A tyrosine at the end of a helix, with a histidine in the loop just beyond it, marks the binding site on this target, a Cro/Cl family transcriptional regulator from Pseudomonadota.

Target sequence: MNLLEYMKPLSREELEDFAARCKTSAGQIKQVAYGHRRASAALAIDIDRETKGAVSCDQLRPDIDWAYLRSRQPSAA

The starting design is a minibinder of 83 residues: SRREQEQILAEFEKWFLRLLNNDDDDSAEGKRIVRILKRLHARVARVFGFEPVSAAKLKGMSVSALEEAFQAAWKRAKSILNQ

Co-folded model of the target and the binder:
């Protein structure tokens, strides 16, 4: 699912809580969801984590080679 | 003209971003932003040649519904500009 679809059913308070967990503001989340701003790599990772992969960092930043970065991780846990 | 389209869409987007970042919809500032965006929405539709959401319909919308309507207008205008 995309960020707009994820965000849309959230109440204002839920969106604010989600944004805080992503270390950003509800306004920044809305700007990314509406396509007015590109998520930073850090924000893309935070959104992926806080949505439990429903909104993936691969989707938010398709220009970043996430498969390569994952393959270089020494931990296999 | 294309220059007029770019100018009005940039102004519309500027105010839309202010709406998205506004913390209190019931404040004087929040109400002012909505009022400006309603006017700009009509101008964007006119300049780009599409049907605006009517003033009567906008009047009954929540801020969340207004955000969606303004986003749809922006997206449509952006698509026309990129043709």
């Amino acid at each position: 699912m995309n960020l707009l679809e994820y965000m849309k059913p959230l109440s204002r308070e839920e969106l604010e809580d989600f944004a805080a967990r992503c270390k950003t503001s509800a306004g920044q989340i809305k700007q990314v969801a509406y396509g007015h701003r590109r998520a930073s790599a850090a924000l893309a990772i935070d959104i992926d984590r806080e949505t439990k992969g429903a909104v993936s960092c691969d989707q938010l930043r398709p220009d970043i080679d996430w498969a390569y970065l994952r393959s270089r991780q020494p931990s296999a846990a | 003209s294309r220059r007029e389209q770019e100018q009005i869409l940039a102004e519309f987007e500027k105010w839309f971003l202010r709406l998205l970042n506004n913390d209190d919809d019931d404040s004087a500032e929040g109400k002012r932003i909505v009022r400006i965006l309603k006017r700009l929405h009509a101008r964007v539709a006119r300049v780009f040649g599409f049907e605006p959401v009517s003033a009567a319909k906008l009047k009954g919308m929540s801020v969340s519904a207004l955000e969606e309507a303004f986003q749809a207008a922006w997206k449509r205008a952006k698509s026309i500009l990129n043709q």

The site's tyrosine and histidine are Tyr34 and His36, and the binder faces them with its first and fourth helices. Every structure here is a computational prediction, and every effect is calculated from the modelled interface rather than measured. Each mutant is compared with the parent sequence, meaning the best design so far.

## Positions 16 and 21

The first mutant changes phenylalanine 16 to tryptophan and asparagine 21 to arginine, both in the binder's first helix. Phe16 rests against the target's Tyr34 and His36, while Asn21 hydrogen-bonds to its Gln31. The predicted effect is neutral, and neither substitution is kept.

Trp16 has the same partners as before, whereas Arg21 only grazes the target's Gly27 and Gln31. The binder's Glu67 and Glu68 gain contact with Tyr34, and its Gln71 loses a hydrogen bond to His36. Gains and losses may cancel.

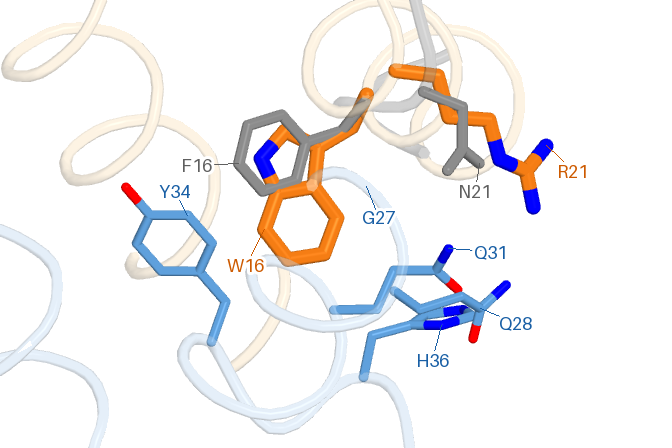
Phenylalanine 16 to tryptophan and asparagine 21 to arginine, with old side chains gray, new ones orange, and target residues, including Gln31, Tyr34 and His36, blue. Dashes in these pictures mark polar contacts in a single prediction; the text follows the consensus of the predictions, so the two can differ.

## Positions 24 and 25

In a binder loop, aspartate 24 to glutamine is paired with aspartate 25 to glutamine. Asp24 has no consistent partner, and Asp25 just brushes the target's Arg12. Predicted binding is essentially unchanged, so the parent sequence stands.

Gln24 remains unengaged, and Gln25 skims the target's Lys30. These two charges seem to contribute little in this background.

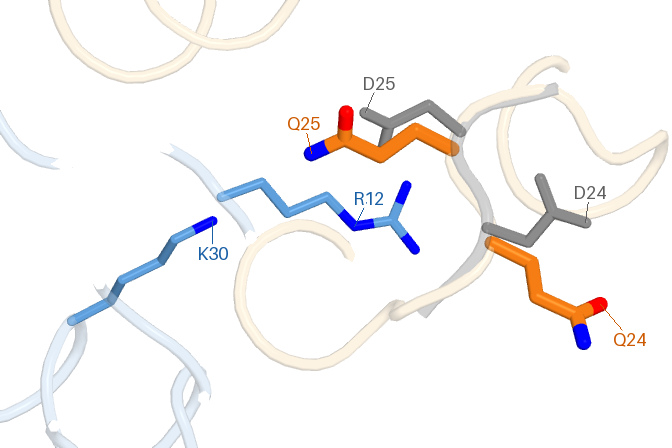
Aspartates 24 and 25 to glutamine, shown with the target's Arg12 and Lys30.

## Position 17

Next comes leucine 17 to valine, in the first helix, where Leu17 lies against the target's Gln31 and His36. This mutant is predicted to bind better and becomes the parent sequence.

Val17 keeps the Gln31 contact but does not reach His36 in this model. A shorter hydrophobic side chain may let the helix settle more comfortably, though the contacts alone do not explain the gain.

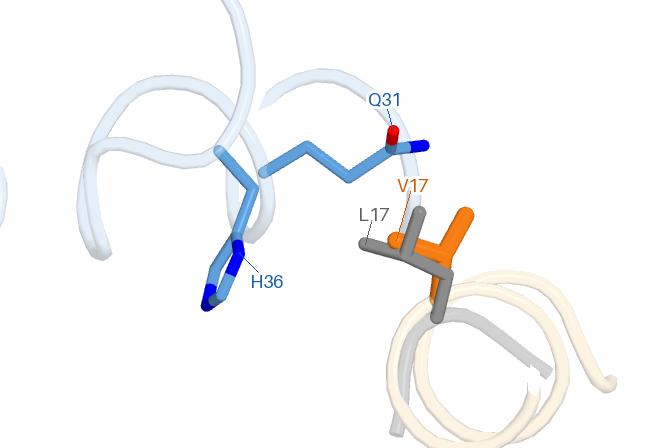
Leucine 17 to valine, beside the target's Gln31 and His36.

## Position 20

Changing leucine 20 to tyrosine replaces a first-helix side chain nestled among the target's Lys30, Gln31 and Tyr34. The mutant underperforms badly in silico and is dropped.

The prediction cannot place this binder reliably, so there are no new contacts to interpret. A rigid ring with a polar hydroxyl plausibly fits poorly in the space leucine fills.

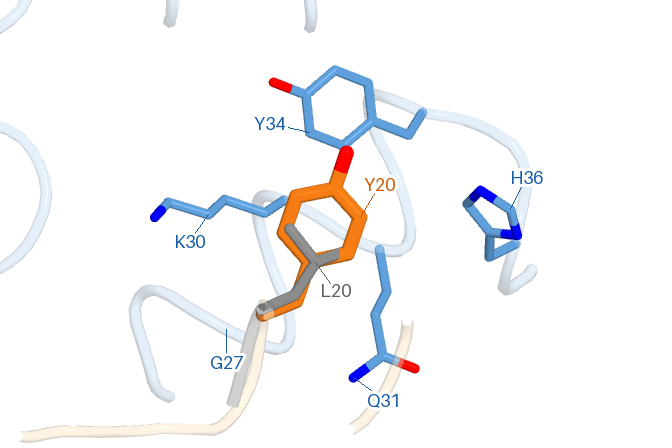
Leucine 20 to tyrosine, overlaid on the parent's pose, with the target's Lys30, Gln31 and Tyr34.

## Position 16

This substitution is phenylalanine 16 to histidine, exchanging the ring that meets the target's Tyr34 and His36. It is predicted to strengthen binding and is carried forward with Val17.

His16 both touches His36 and hydrogen-bonds to it. The binder's Val17 now reaches His36 too, while its Gln71 loses a hydrogen bond there. The likely advantage is that histidine keeps a flat ring while adding nitrogens that can pair with a polar neighbor.

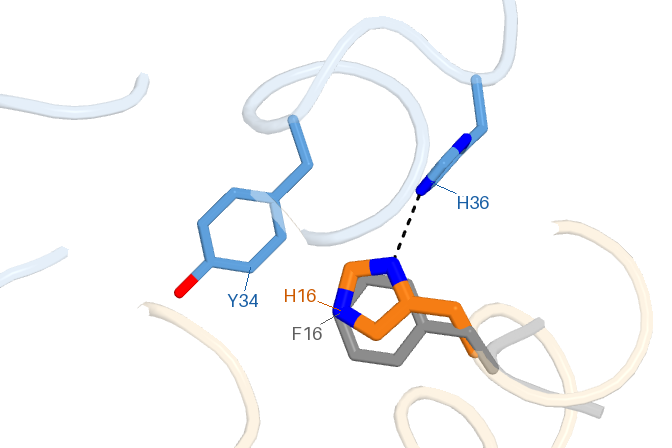
Phenylalanine 16 to histidine, beside the target's Tyr34 and His36.

## Positions 68 and 71

In the fourth helix, glutamate 68 to aspartate comes with glutamine 71 to glycine. Glu68 makes only glancing contact with the target's Lys8 and Tyr34, and Gln71 leans on Tyr34. The predicted effect is strongly positive, and both substitutions enter the parent sequence.

Asp68 forms a salt bridge with Lys8 and a hydrogen bond with Tyr34. Gly71 hardly reaches Tyr34, and the binder's Glu13 loses its hydrogen bond to the target's His36. The shorter acid may be better positioned, and glycine may make room for the tyrosine, but this mutant cannot separate the two effects.

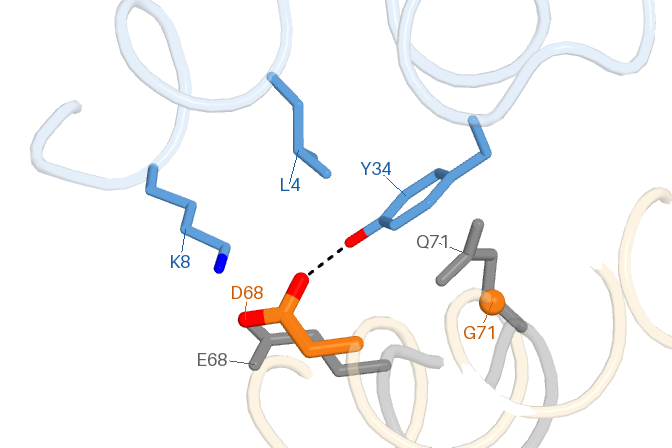
Glutamate 68 to aspartate and glutamine 71 to glycine, with the target's Leu4, Lys8 and Tyr34.

## Position 74

Further along that helix, tryptophan 74 to tyrosine alters the ring covering the target's loop at Gly35 and His36. The mutant performs about equally in silico, and Trp74 stays.

Tyr74 retains only the His36 contact. The binder's Glu13 and His16 add interactions with His36, and its Lys75 hydrogen-bonds to the backbone of the target's Ala33. A smaller aromatic ring appears adequate, perhaps helped by these adjustments.

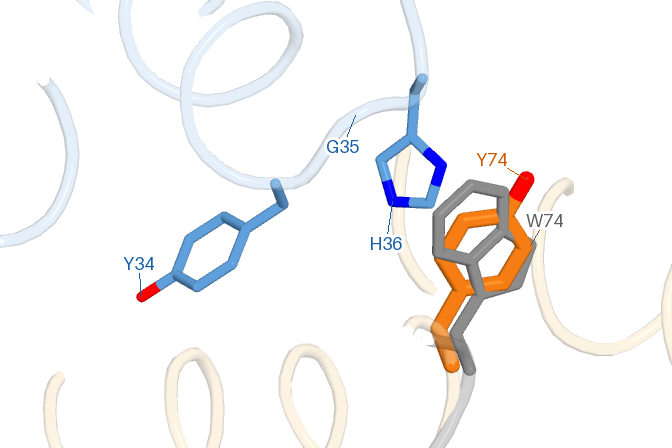
Tryptophan 74 to tyrosine, with the target's Tyr34, Gly35 and His36.

## Positions 20 and 68

This mutant combines leucine 20 to phenylalanine with aspartate 68 to glycine. Leu20 sits against the target's Lys30, Gln31 and Tyr34, while Asp68 bonds with its Lys8 and Tyr34. The result is expected to be a much weaker binder and is set aside.

Phe20 spreads onto the target's Gly27 and His36 as well, but Gly68 loses the salt bridge and hydrogen bond. The binder's Val17 and Asn21 also lose their holds on His36 and Gln31, respectively. Crowding by the ring, loss of the acid, or both could be responsible.

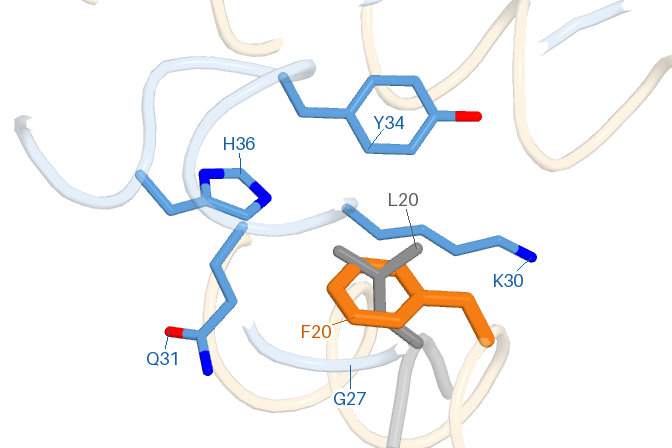
Leucine 20 to phenylalanine, among the target's Gly27, Lys30, Gln31, Tyr34 and His36.

## Leucine at position 74

Tryptophan 74 to leucine puts an aliphatic side chain where the ring lies over the target's Gly35 and His36. The substitution is predicted to weaken binding and is not kept.

Leu74 scarcely reaches His36, although the binder's Glu13 regains its hydrogen bond there. Since tyrosine is tolerated, this loop probably favors a broad aromatic face.

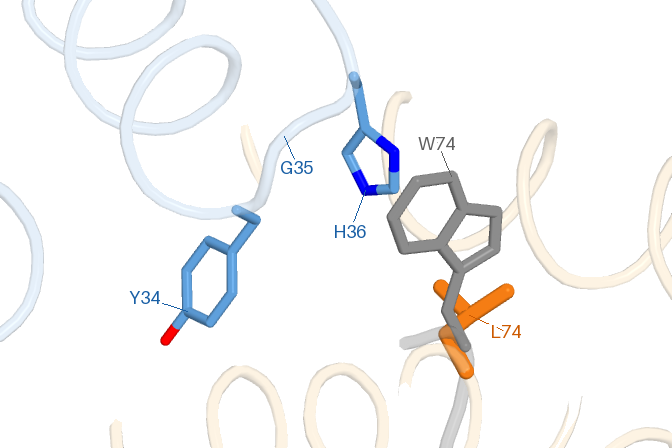
Tryptophan 74 to leucine, with the target's Tyr34, Gly35 and His36.

## Serine at position 16

Here the substitution is histidine 16 to serine. In the current parent sequence, His16 contacts the target's Tyr34 and hydrogen-bonds to its His36. The mutant is predicted to bind worse, so histidine remains.

Ser16 has only marginal contact with His36. Serine can form hydrogen bonds, but it is probably too short to make this one or to replace a ring's surface.

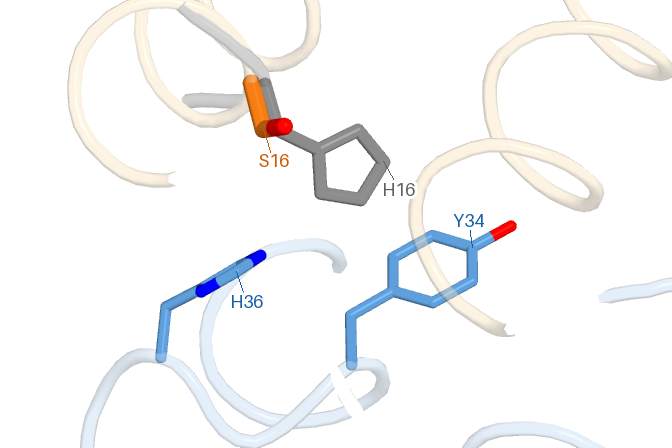
Histidine 16 to serine, with the target's Tyr34 and His36.

## Position 21

Asparagine 21 to leucine replaces the amide that hydrogen-bonds to the target's Gln31. The predicted effect is negative, and Asn21 is retained.

Leu21 rests on the target's Gly27 instead. The missing hydrogen bond may matter, yet the earlier double mutant with Arg21 loses it at no net cost. A preference for a polar side chain would fit both results.

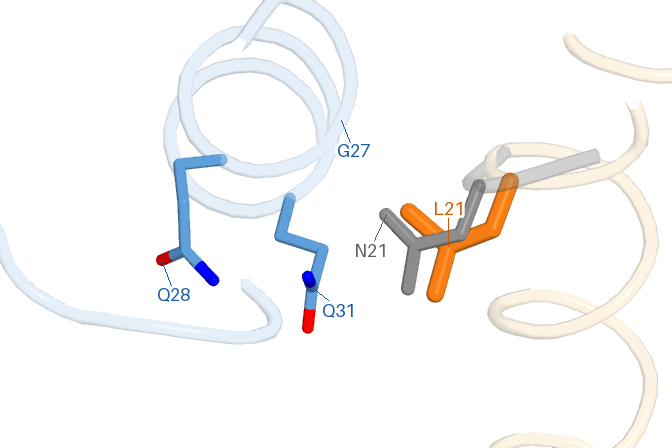
Asparagine 21 to leucine, near the target's Gly27, Gln28 and Gln31.

## Valine at position 20

Leucine 20 to valine shortens the side chain that meets the target's Lys30, Gln31 and Tyr34. This mutant underperforms in silico, leaving the parent sequence unchanged.

Val20 still touches Lys30 and Tyr34 but loses Gln31. Taken with the aromatic mutants, this suggests a space that valine underfills and a ring may overcrowd.

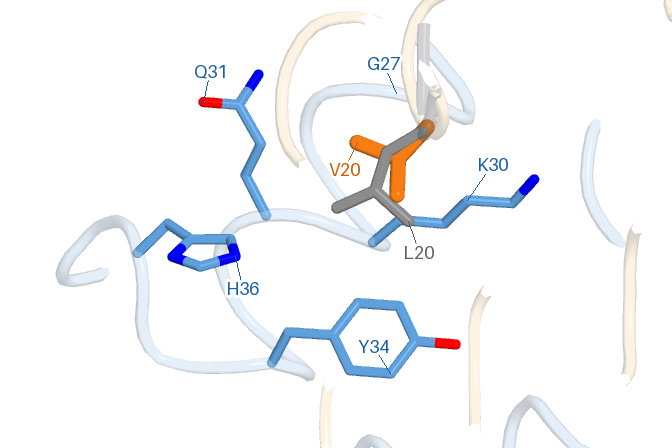
Leucine 20 to valine, with the target's Lys30, Gln31 and Tyr34.

## Position 67

In the fourth helix, glutamate 67 to methionine replaces the salt-bridge partner of the target's Lys30. Binding is predicted to be far worse, and the substitution is discarded.

Met67 only skims Lys30 and Tyr34, while a backbone hydrogen bond appears between the binder's Leu20 and Lys30. Methionine has similar reach but no charge, which points to the lost charge pairing as the cause.

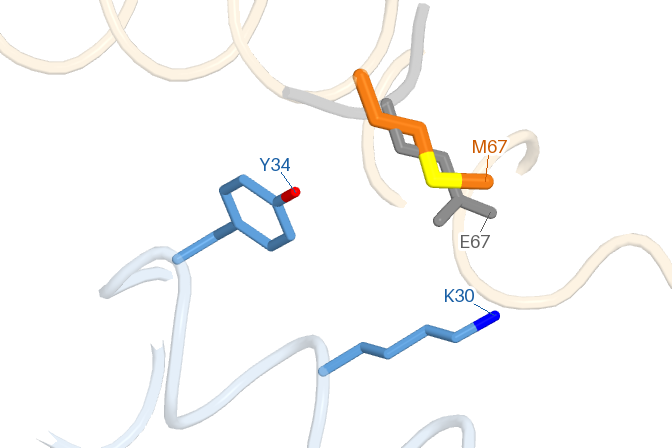
Glutamate 67 to methionine, beside the target's Lys30 and Tyr34.

## Positions 17 and 68

Valine 17 to leucine and aspartate 68 to glutamate restore two starting residues. Val17 contacts the target's Gln31 and His36, and Asp68 bonds with its Lys8 and Tyr34. Together, the substitutions are predicted to weaken binding greatly, and neither is kept.

Leu17 has the same partners as valine. Glu68 lies against Lys8 and keeps the salt bridge, but its hydrogen bond with Tyr34 now involves the backbone. With so much preserved, the longer side chains may simply fit less well.

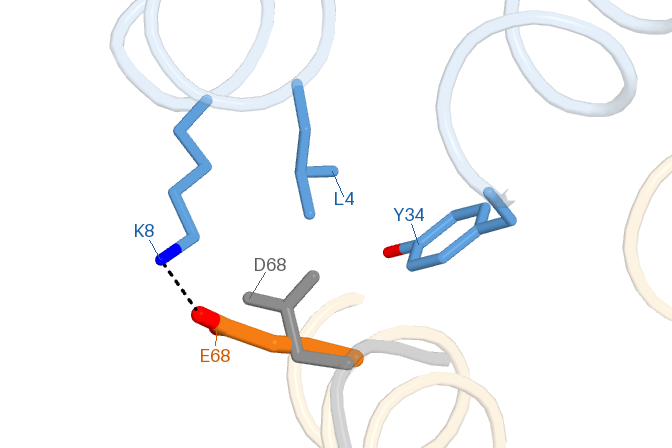
Aspartate 68 to glutamate, with the target's Leu4, Lys8 and Tyr34.

## Leucine at position 17

Valine 17 to leucine is now made alone, where Val17 meets the target's Gln31 and His36. The mutant is expected to be a weaker binder, so valine stays.

Leu17 touches both residues, so the contacts offer no explanation, but valine is now preferred in two backgrounds. The loss is smaller than in the preceding double mutant, suggesting that glutamate at position 68 carries its own cost.

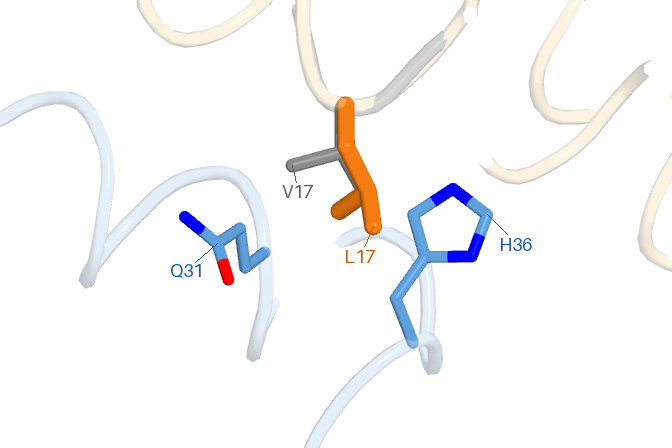
Valine 17 to leucine, beside the target's Gln31 and His36.

## Position 13

Glutamate 13 to threonine changes a first-helix residue lying against the target's His36. Predicted binding stays about level, and Glu13 remains.

Thr13 makes the same contact, so the negative charge appears dispensable here.

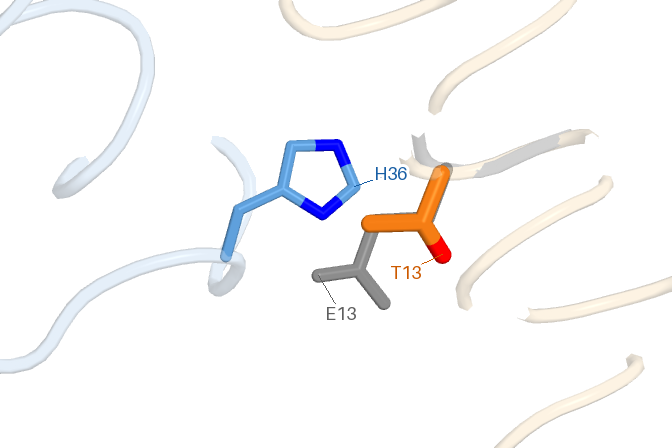
Glutamate 13 to threonine, next to the target's His36.

## The resulting design

The best design overall carries His16, Val17, Asp68 and Gly71. It is predicted to bind far better than the start, with a confidently modelled interface.

Its sequence is: SRREQEQILAEFEKWHVRLLNNDDDDSAEGKRIVRILKRLHARVARVFGFEPVSAAKLKGMSVSALEDAFGAAWKRAKSILNQ

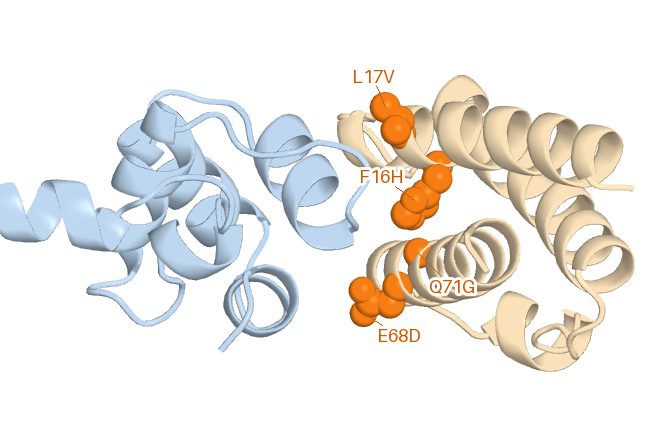
The final complex, with the target pale blue, the binder pale orange, and side chains that differ from the start as orange spheres.

On the binder's first helix, the predictions favor closely sized side chains: histidine at 16 to engage the target's Tyr34 and His36, compact valine at 17, leucine at 20, and a polar residue such as asparagine at 21 facing the target's Gln31. Positions 13, 24 and 25 look more permissive, although Asp25 forms a salt bridge with the target's Arg12 in the final model.

On the fourth helix, they favor acids opposite the target's lysines, with Glu67 at Lys30 and Asp68 at Lys8, plus an aromatic ring at 74 over the target's His36. Gly71 accompanies Asp68 but is not tested alone. The predictions argue against removing those acids, lengthening side chains 17 or 68, giving up the rings at 16 or 74, placing leucine at 21, and making residue 20 either bulkier or smaller.